# Reading an antibody interface with a cyanobacterial toxin

The target is the cytotoxic translational repressor of a toxin-antitoxin stability system from Cyanophyceae: MSLEVRYARSFLIDLKNLEPSAYERVYDFIFTEFTDKWQMRSLPELRRLDNDGIFHRFTLDNYLIGIEIRGEIIKFLRVIPMPDV

The starting binder is an antibody Fv: VH: QVQLQQSGPRLVRPSQTLSLTCAISGDSTNIYLPIESWIRQSPSRGLEWLGRTYYLDSWKNDYAVSVKSRITVNPDTSRNQFTLQLNSVTPEDTALYYCARVDIPIYTESIEYSEYWGQGTLVTVSS VL: QSALTQPASVSGSPGQSITISCTGTSSDIGNYNSVNWYQQHPDKAPKVLLYEVSKRPSGVSSRFSGSKSGNTASLTISGLQAEDQADYHCSSLDDSKRWVFGGGTKLTVL

Predicted complex (target, then binder):
Amino acid sequence: MSLEVRYARSFLIDLKNLEPSAYERVYDFIFTEFTDKWQMRSLPELRRLDNDGIFHRFTLDNYLIGIEIRGEIIKFLRVIPMPDV
Amino acid sequence: QVQLQQSGPRLVRPSQTLSLTCAISGDSTNIYLPIESWIRQSPSRGLEWLGRTYYLDSWKNDYAVSVKSRITVNPDTSRNQFTLQLNSVTPEDTALYYCARVDIPIYTESIEYSEYWGQGTLVTVSS
Amino acid sequence: QSALTQPASVSGSPGQSITISCTGTSSDIGNYNSVNWYQQHPDKAPKVLLYEVSKRPSGVSSRFSGSKSGNTASLTISGLQAEDQADYHCSSLDDSKRWVFGGGTKLTVL
């Protein structure tokens, strides 16, 4: 089974609007570290929104990242600064 | 669709506790992270952010330094409302108080921005 | 003693463009793109016009635009109309992740 990674336009817009150091950190994690591993367990502080297991979020440093999982496809939806810290 | 309706006393005596309620109607929060805040406005200070509450892995609160020792913002999800409690008030706490809510669209492809404000409650602190 | 500095008043004639400035420091506007603009008519709650410096929520006219340079954010209103007469407030997130506001600007449409 192979997992296909996709990126929503909303995620790419959010990424482009991050501060330069945050952009580099998130970009490196998402497009380098995660794609090399592809494992859900490697996502820090992963939380499921619903019992259907479609929507999840995880935390990277000071950012919340939303994802949608449907079958073998993971789609990155948003990257948003945490209001706290 | 989301509407915020404020309630609470308009006159509070010095040294007492100011308590305000913000009721939320039309709420659809299962794909959003709501940030619920209180802001006040006076002629001498303009708009002043007081604090916020939101839920990540636990309830979080952040308060303005000027009121940090006296303020509590509490969620009440069972009644779909949140409250402000400000202890030991003085006449300098006289202001028009607003509640506000921002819905963070973490679980959606929409980049829509949603910010809602209550109607305001003028609170006078006087003996 | 607002943390952000706005002019107390500005004025313009219908059809003109006007700009309202909002100046902070490197600890707020200079470092953060969490900069909002609000319109407030008399006896009304503030209404968000712009968020994240230049983004417009749905329903906000494209006559409102925003930018920032260094420690100064700017709101520009093009094609000025009588209903634009209101108070305008800026806000920014700061280094402690708290919101700070400007002192407000009264816009008069002549």

The site centers on the target's strands, where hydrophobic Phe55, Leu64, Leu77 and Ile80 lie among charged Arg57, Glu68, Lys75 and Arg78. The heavy-chain loop CDR-H3 makes most of the contacts. Numbering is sequential along each chain, and residues not marked heavy-chain or light-chain belong to the target.

Every structure and effect described here comes from a computed prediction of the interface, not a measurement.

## Heavy-chain isoleucine 104 to methionine

This CDR-H3 isoleucine rests on Ile80. True or false: methionine would raise the predicted affinity?

False; it falls below that of the starting design. No reliable pose emerges, so we can only suspect that a branched side chain fits better than a flexible one.

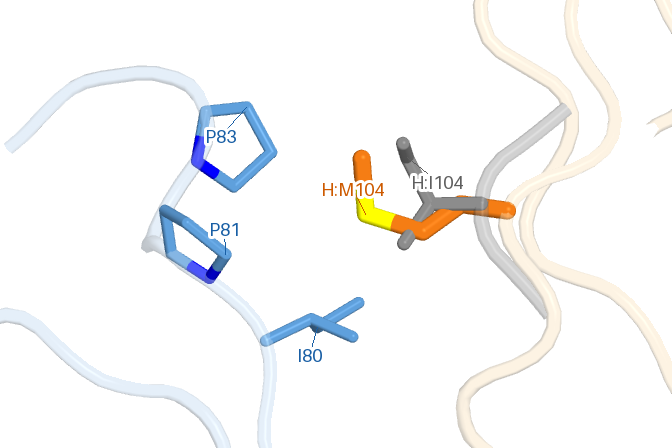
Heavy-chain isoleucine 104 (gray) to methionine (orange), with target Ile80, Pro81 and Pro83 in blue. The close-ups each come from a single predicted structure, whose polar contacts are dashed; only those that persist from model to model count as bonds in the text.

## Heavy-chain isoleucine 106 to threonine

Here CDR-H3 nestles against Leu64, Ile65, Gly66, Arg78 and Ile80. Would skipping threonine mean missing a better binder?

No; predicted binding declines sharply. The variant cannot be placed with confidence, but a smaller, polar side chain probably covers this largely hydrophobic patch poorly.

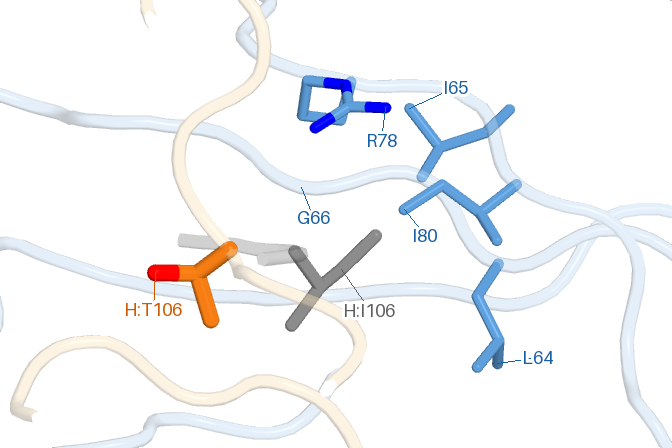
Heavy-chain isoleucine 106 to threonine, overlaid on the earlier pose beside Leu64, Ile65 and Ile80.

## Heavy-chain threonine 108 to isoleucine

This CDR-H3 threonine only grazes Ser10, Leu77 and Arg78. What is the expected effect of isoleucine?

It is expected to diminish binding greatly, and it leaves no trustworthy pose. Such light contacts do not explain the loss; perhaps threonine supports the loop's shape.

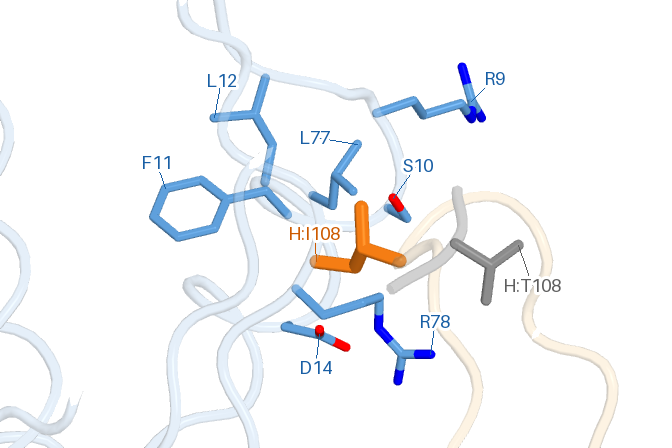
Heavy-chain threonine 108 to isoleucine, overlaid on the earlier pose near Ser10, Leu77 and Arg78.

## Heavy-chain isoleucine 106 to aspartate

Return to the isoleucine covering the patch around Leu64 and Ile80. Is binding impaired by aspartate?

Yes, severely in the prediction, and the pose is uncertain. Burying a charge among hydrophobic residues likely costs more than nearby Arg78 can repay.

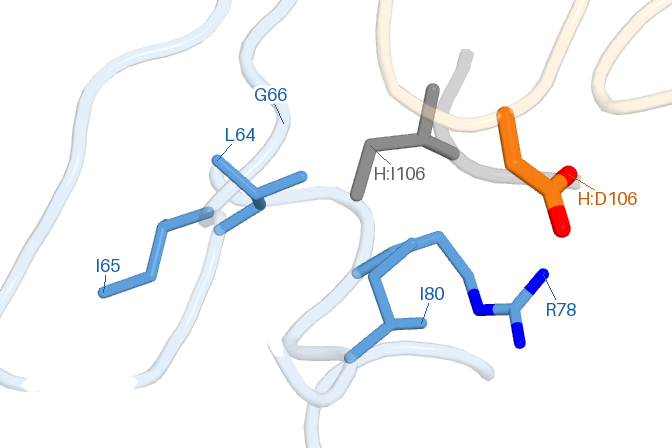
Heavy-chain isoleucine 106 to aspartate, with Leu64, Arg78 and Ile80.

## Heavy-chain tyrosine 107 to tryptophan

This CDR-H3 tyrosine lies against Leu49, Phe55, His56 and Arg57, hydrogen bonding to the last. Is tryptophan deleterious?

Yes, modelled binding weakens. There is no dependable pose to inspect, though the larger ring may fit poorly and lacks tyrosine's hydroxyl.

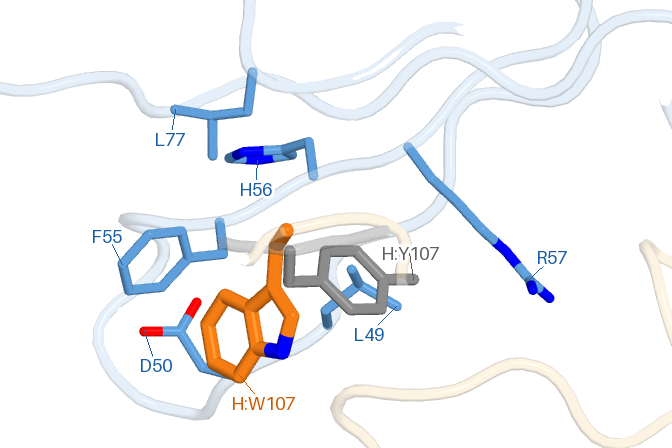
Heavy-chain tyrosine 107 to tryptophan, with Leu49, Phe55, His56 and Arg57.

## Heavy-chain isoleucine 31 to leucine

Over in CDR-H1, this isoleucine just brushes Leu49. True or false: leucine would boost affinity?

True, predicted affinity goes up, and this variant becomes the best design so far. Leucine packs against Phe55, probably because branching farther from the backbone lets it reach the ring. Elsewhere, heavy-chain Ile111 meets Ile13, heavy-chain Leu56 leaves Leu64, and heavy-chain Asp57 no longer sits near the like charge of Glu45.

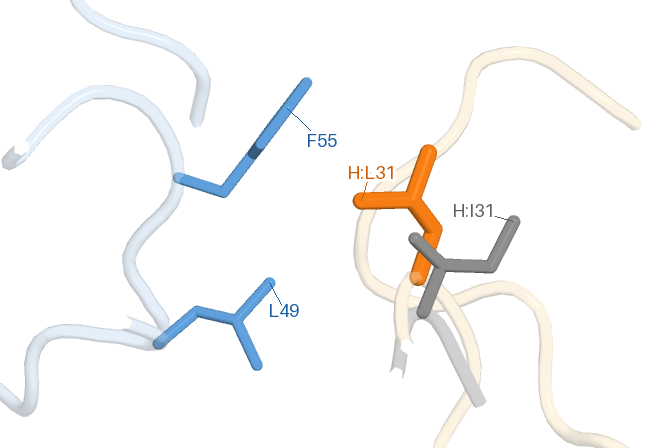
Heavy-chain isoleucine 31 to leucine, with Leu49 and Phe55.

## Heavy-chain proline 105 to tryptophan

In the best design so far, this CDR-H3 proline makes only glancing contact with Arg78. Would leaving out tryptophan cost us a better binder?

No; computed binding declines. The new residue forms a backbone hydrogen bond to Arg78, as heavy-chain Tyr55 does to Arg57. However, heavy-chain Glu109 loses its packing on Leu77, and heavy-chain Asp57 again approaches Glu45. Proline's rigidity may matter more than the added bonds.

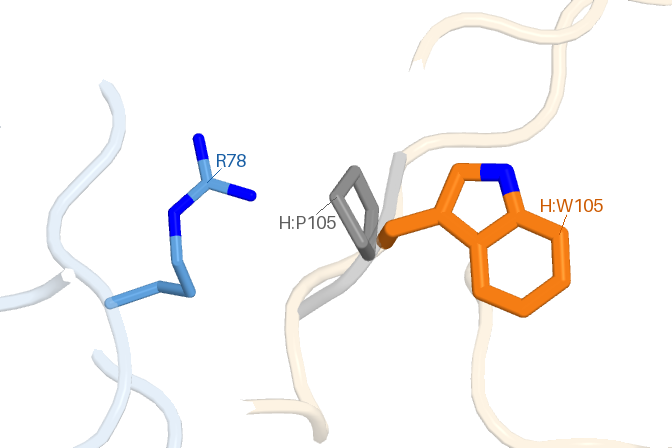
Heavy-chain proline 105 to tryptophan, with Arg78.

## Heavy-chain tyrosine 107 to phenylalanine

This replacement removes the hydroxyl from the tyrosine that lies on Phe55 and bonds to Arg57. What should we expect?

Binding is expected to diminish. The ring keeps its neighbors and adds Gly66 and Leu77, but its hydrogen bond disappears. Heavy-chain Tyr54 and Tyr55 gain contacts, while heavy-chain Ile106 loses Arg78. Extra packing apparently cannot make up for the hydroxyl.

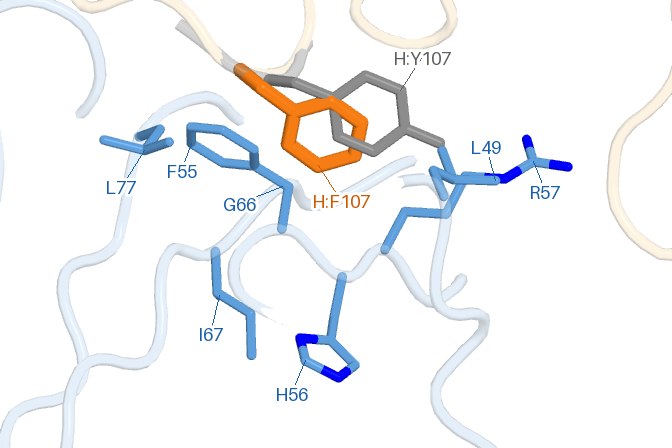
Heavy-chain tyrosine 107 to phenylalanine, with Phe55, Arg57, Gly66 and Leu77.

## Heavy-chain leucine 31 to threonine

The leucine carried forward leans on Phe55. Does threonine impair binding?

Yes, predicted binding is impaired. Threonine makes no lasting contact with the target, presumably being too short and polar to engage the ring.

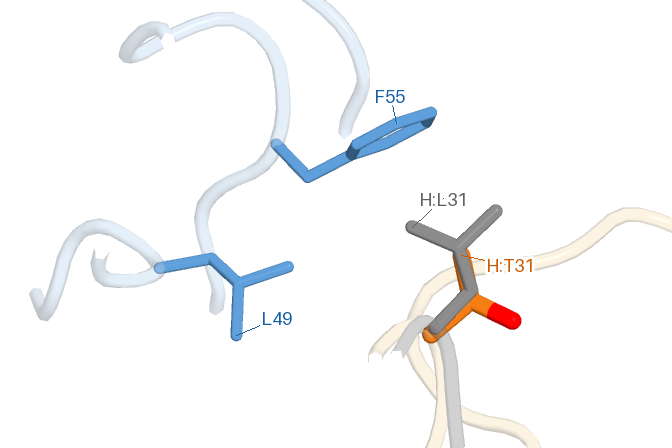
Heavy-chain leucine 31 to threonine, with Leu49 and Phe55.

## Heavy-chain leucine 33 to isoleucine

This CDR-H1 leucine scarcely reaches Leu64. Is isoleucine deleterious?

No; it is predicted to be advantageous, and it joins heavy-chain Leu31 in the best design so far. Isoleucine only skims Arg57 and Leu64, and heavy-chain Ile111 loses Ile13. The contacts do not explain the gain.

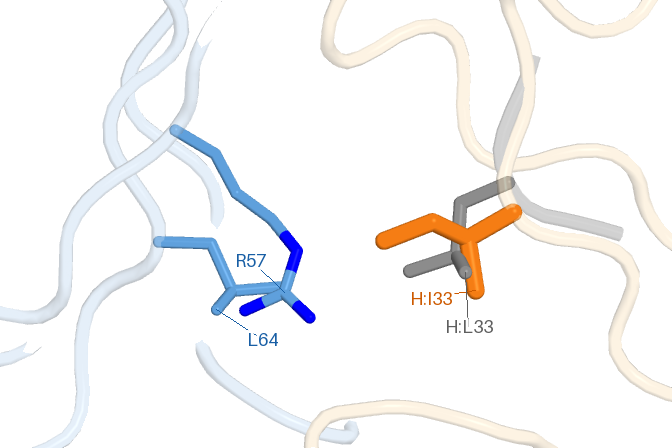
Heavy-chain leucine 33 to isoleucine, with Arg57 and Leu64.

## Heavy-chain leucine 31 to isoleucine

With heavy-chain Ile33 in place, this leucine still rests on Phe55. True or false: restoring isoleucine would raise affinity?

False; modelled affinity drops steeply. Isoleucine again merely brushes Leu49, which supports the idea that reaching Phe55 takes a particular shape as well as hydrophobicity.

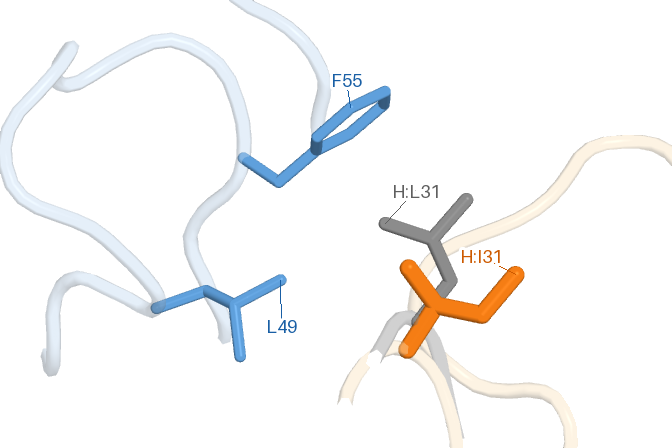
Heavy-chain leucine 31 to isoleucine, with Leu49 and Phe55.

## Heavy-chain proline 105 to glutamate

In the best design so far, the proline now sits against Ile80. Would passing over glutamate mean missing a better binder?

No; predicted binding is far weaker. Glutamate trades that packing for a backbone hydrogen bond to Arg78, without a salt bridge. Heavy-chain Glu109 loses Leu77, although light-chain Glu52 escapes the like charge of Asp84. Both proline replacements disturb the Leu77 contact, suggesting that proline organizes the loop.

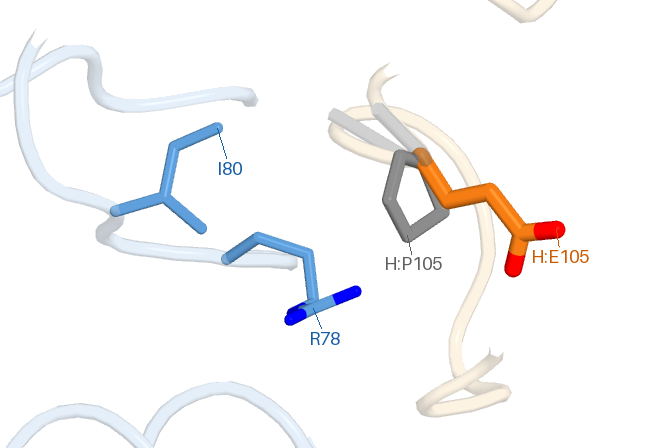
Heavy-chain proline 105 to glutamate, with Arg78 and Ile80.

## Heavy-chain isoleucine 106 to tyrosine

This isoleucine still covers Leu64, Ile65, Gly66, Arg78 and Ile80. What is the expected effect of tyrosine?

Binding is expected to diminish greatly, with no convincing pose. The ring may be too bulky. Together with threonine and aspartate, it points to a need for a compact hydrophobic side chain.

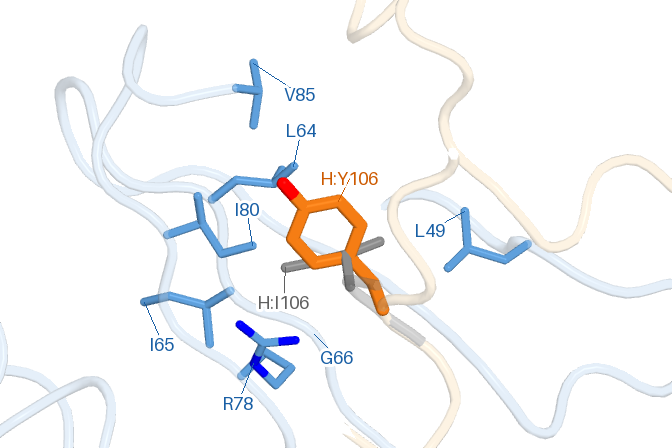
Heavy-chain isoleucine 106 to tyrosine, with Leu64, Gly66, Arg78 and Ile80.

## Heavy-chain isoleucine 33 to glutamate

This isoleucine lightly touches Arg57 and Leu64. Is binding impaired by glutamate?

Yes, computed binding suffers badly, and the pose is unresolved. Despite the nearby arginine, the position may need a hydrophobic residue to support the antibody's own loops.

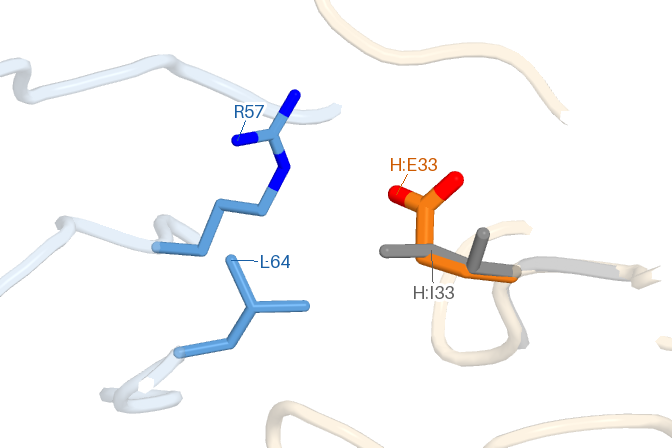
Heavy-chain isoleucine 33 to glutamate, overlaid on the earlier pose beside Arg57 and Leu64.

## Heavy-chain tyrosine 107 to serine

The tyrosine spans Leu49, Phe55, His56 and its hydrogen bond partner Arg57. Is serine, a hydroxyl without the ring, deleterious?

Yes, it is predicted to be strongly so. Serine keeps Phe55 and bonds to the backbone of His56, but loses Leu49 and Arg57. Other contacts rearrange, and light-chain Ser34 loses its hydrogen bond to Asp84. The site seems to need both the ring and a hydroxyl at its tip.

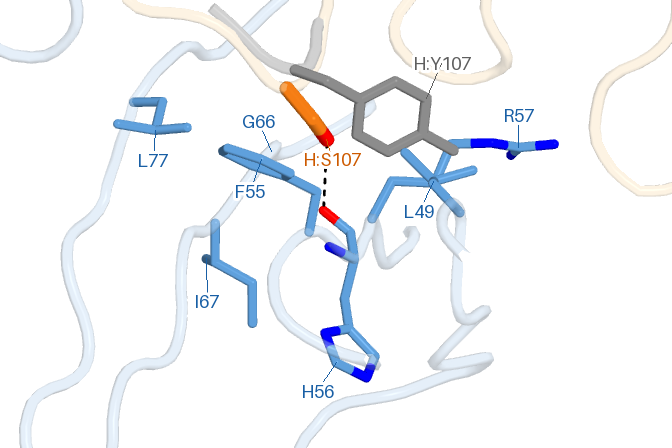
Heavy-chain tyrosine 107 to serine, with Leu49, Phe55, His56 and Arg57.

## Heavy-chain asparagine 30 to aspartate

This CDR-H1 asparagine grazes Leu49 and Asp50. True or false: aspartate would improve affinity?

False; predicted affinity goes down. Only the faint Leu49 contact remains, possibly because Asp50 repels the new negative charge.

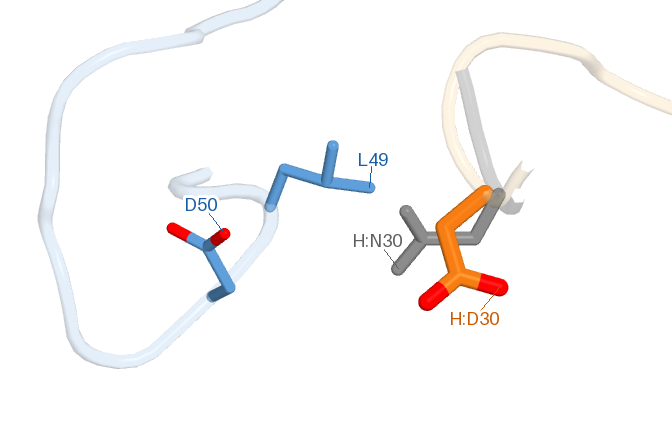
Heavy-chain asparagine 30 to aspartate, with Leu49 and Asp50.

## Heavy-chain glutamate 109 to glutamine

This CDR-H3 glutamate lies against Ala8 and Leu77, makes a backbone hydrogen bond to Ser10, and forms a salt bridge with Lys75 close to negatively charged Glu68. Would omitting neutral glutamine mean missing a better binder?

No; modelled binding declines sharply. Glutamine keeps the packing but loses the salt bridge and hydrogen bond. The pose shifts, and heavy-chain Ile106 leaves Arg78. Attraction to Lys75 likely outweighs repulsion from Glu68.

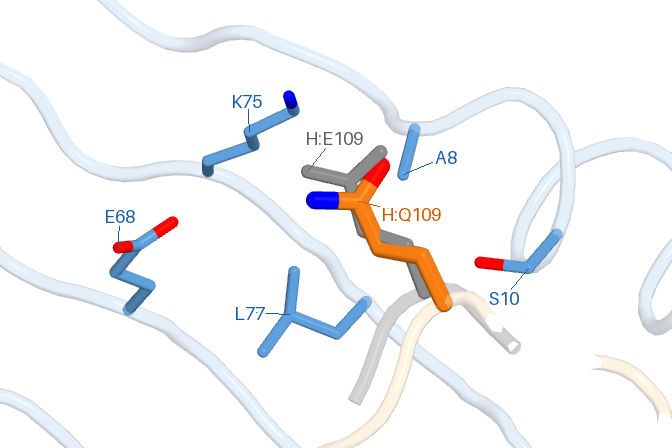
Heavy-chain glutamate 109 to glutamine, with Ala8, Ser10, Glu68, Lys75 and Leu77.

## Heavy-chain glutamate 109 to aspartate

The same glutamate pairs with Lys75 while touching Ala8 and Leu77. What should we expect from its charge on a shorter side chain?

Binding is expected to diminish. Aspartate holds Lys75 and Ser10, and heavy-chain Arg52 gains Pro83, but the packing against Ala8 and Leu77 is gone. The loss is milder than with glutamine, suggesting that charge matters most and length also counts.

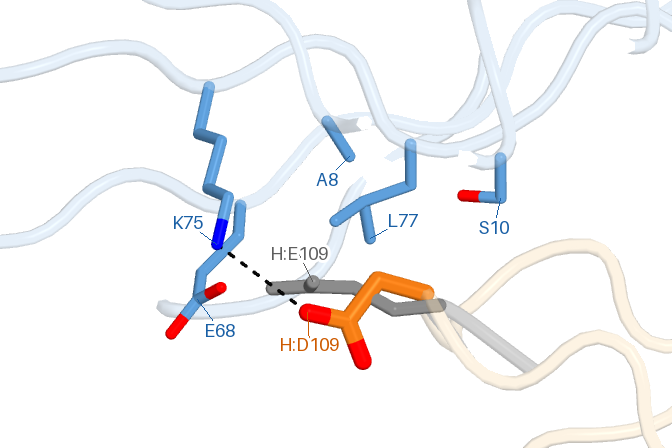
Heavy-chain glutamate 109 to aspartate, with Ala8, Ser10, Glu68, Lys75 and Leu77.

## What this target wants from a binder

The best design overall carries heavy-chain isoleucine 31 to leucine and heavy-chain leucine 33 to isoleucine: VH: QVQLQQSGPRLVRPSQTLSLTCAISGDSTNLYIPIESWIRQSPSRGLEWLGRTYYLDSWKNDYAVSVKSRITVNPDTSRNQFTLQLNSVTPEDTALYYCARVDIPIYTESIEYSEYWGQGTLVTVSS VL: QSALTQPASVSGSPGQSITISCTGTSSDIGNYNSVNWYQQHPDKAPKVLLYEVSKRPSGVSSRFSGSKSGNTASLTISGLQAEDQADYHCSSLDDSKRWVFGGGTKLTVL

It is predicted to bind far better than the starting design, though confidence in its modelled interface is moderate.

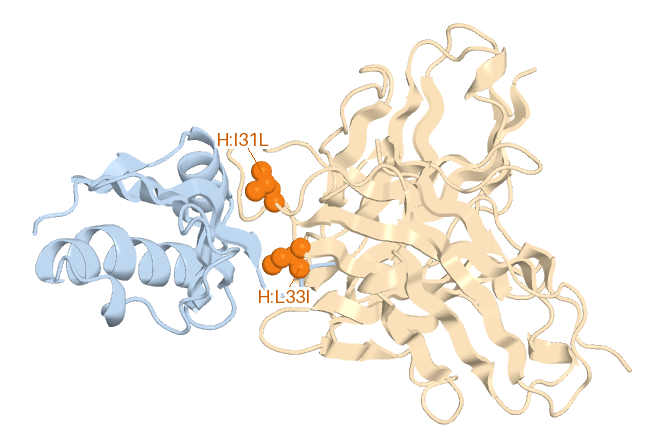
The final complex, with the target pale blue, the binder pale orange, and heavy-chain Leu31 and Ile33 as orange spheres.

The predictions favor an interface carried by CDR-H3. They prefer compact, hydrophobic heavy-chain Ile106 on the patch around Leu64 and Ile80, heavy-chain Tyr107 with a ring for Phe55 and a hydroxyl for Arg57, and heavy-chain Glu109 with the charge for Lys75 and the length for Ala8 and Leu77. Around these, they favor keeping heavy-chain Ile104, Pro105 and Thr108.

In CDR-H1 the predicted preference turns on shape: leucine at heavy-chain position 31 to reach Phe55, and isoleucine at heavy-chain position 33, although it makes little direct contact.

The predictions argue against negative charge at heavy-chain positions 30, 33, 105 and 106, against larger aromatic side chains at heavy-chain positions 105 to 107, and against small polar residues where a hydrophobic chain or ring meets the target.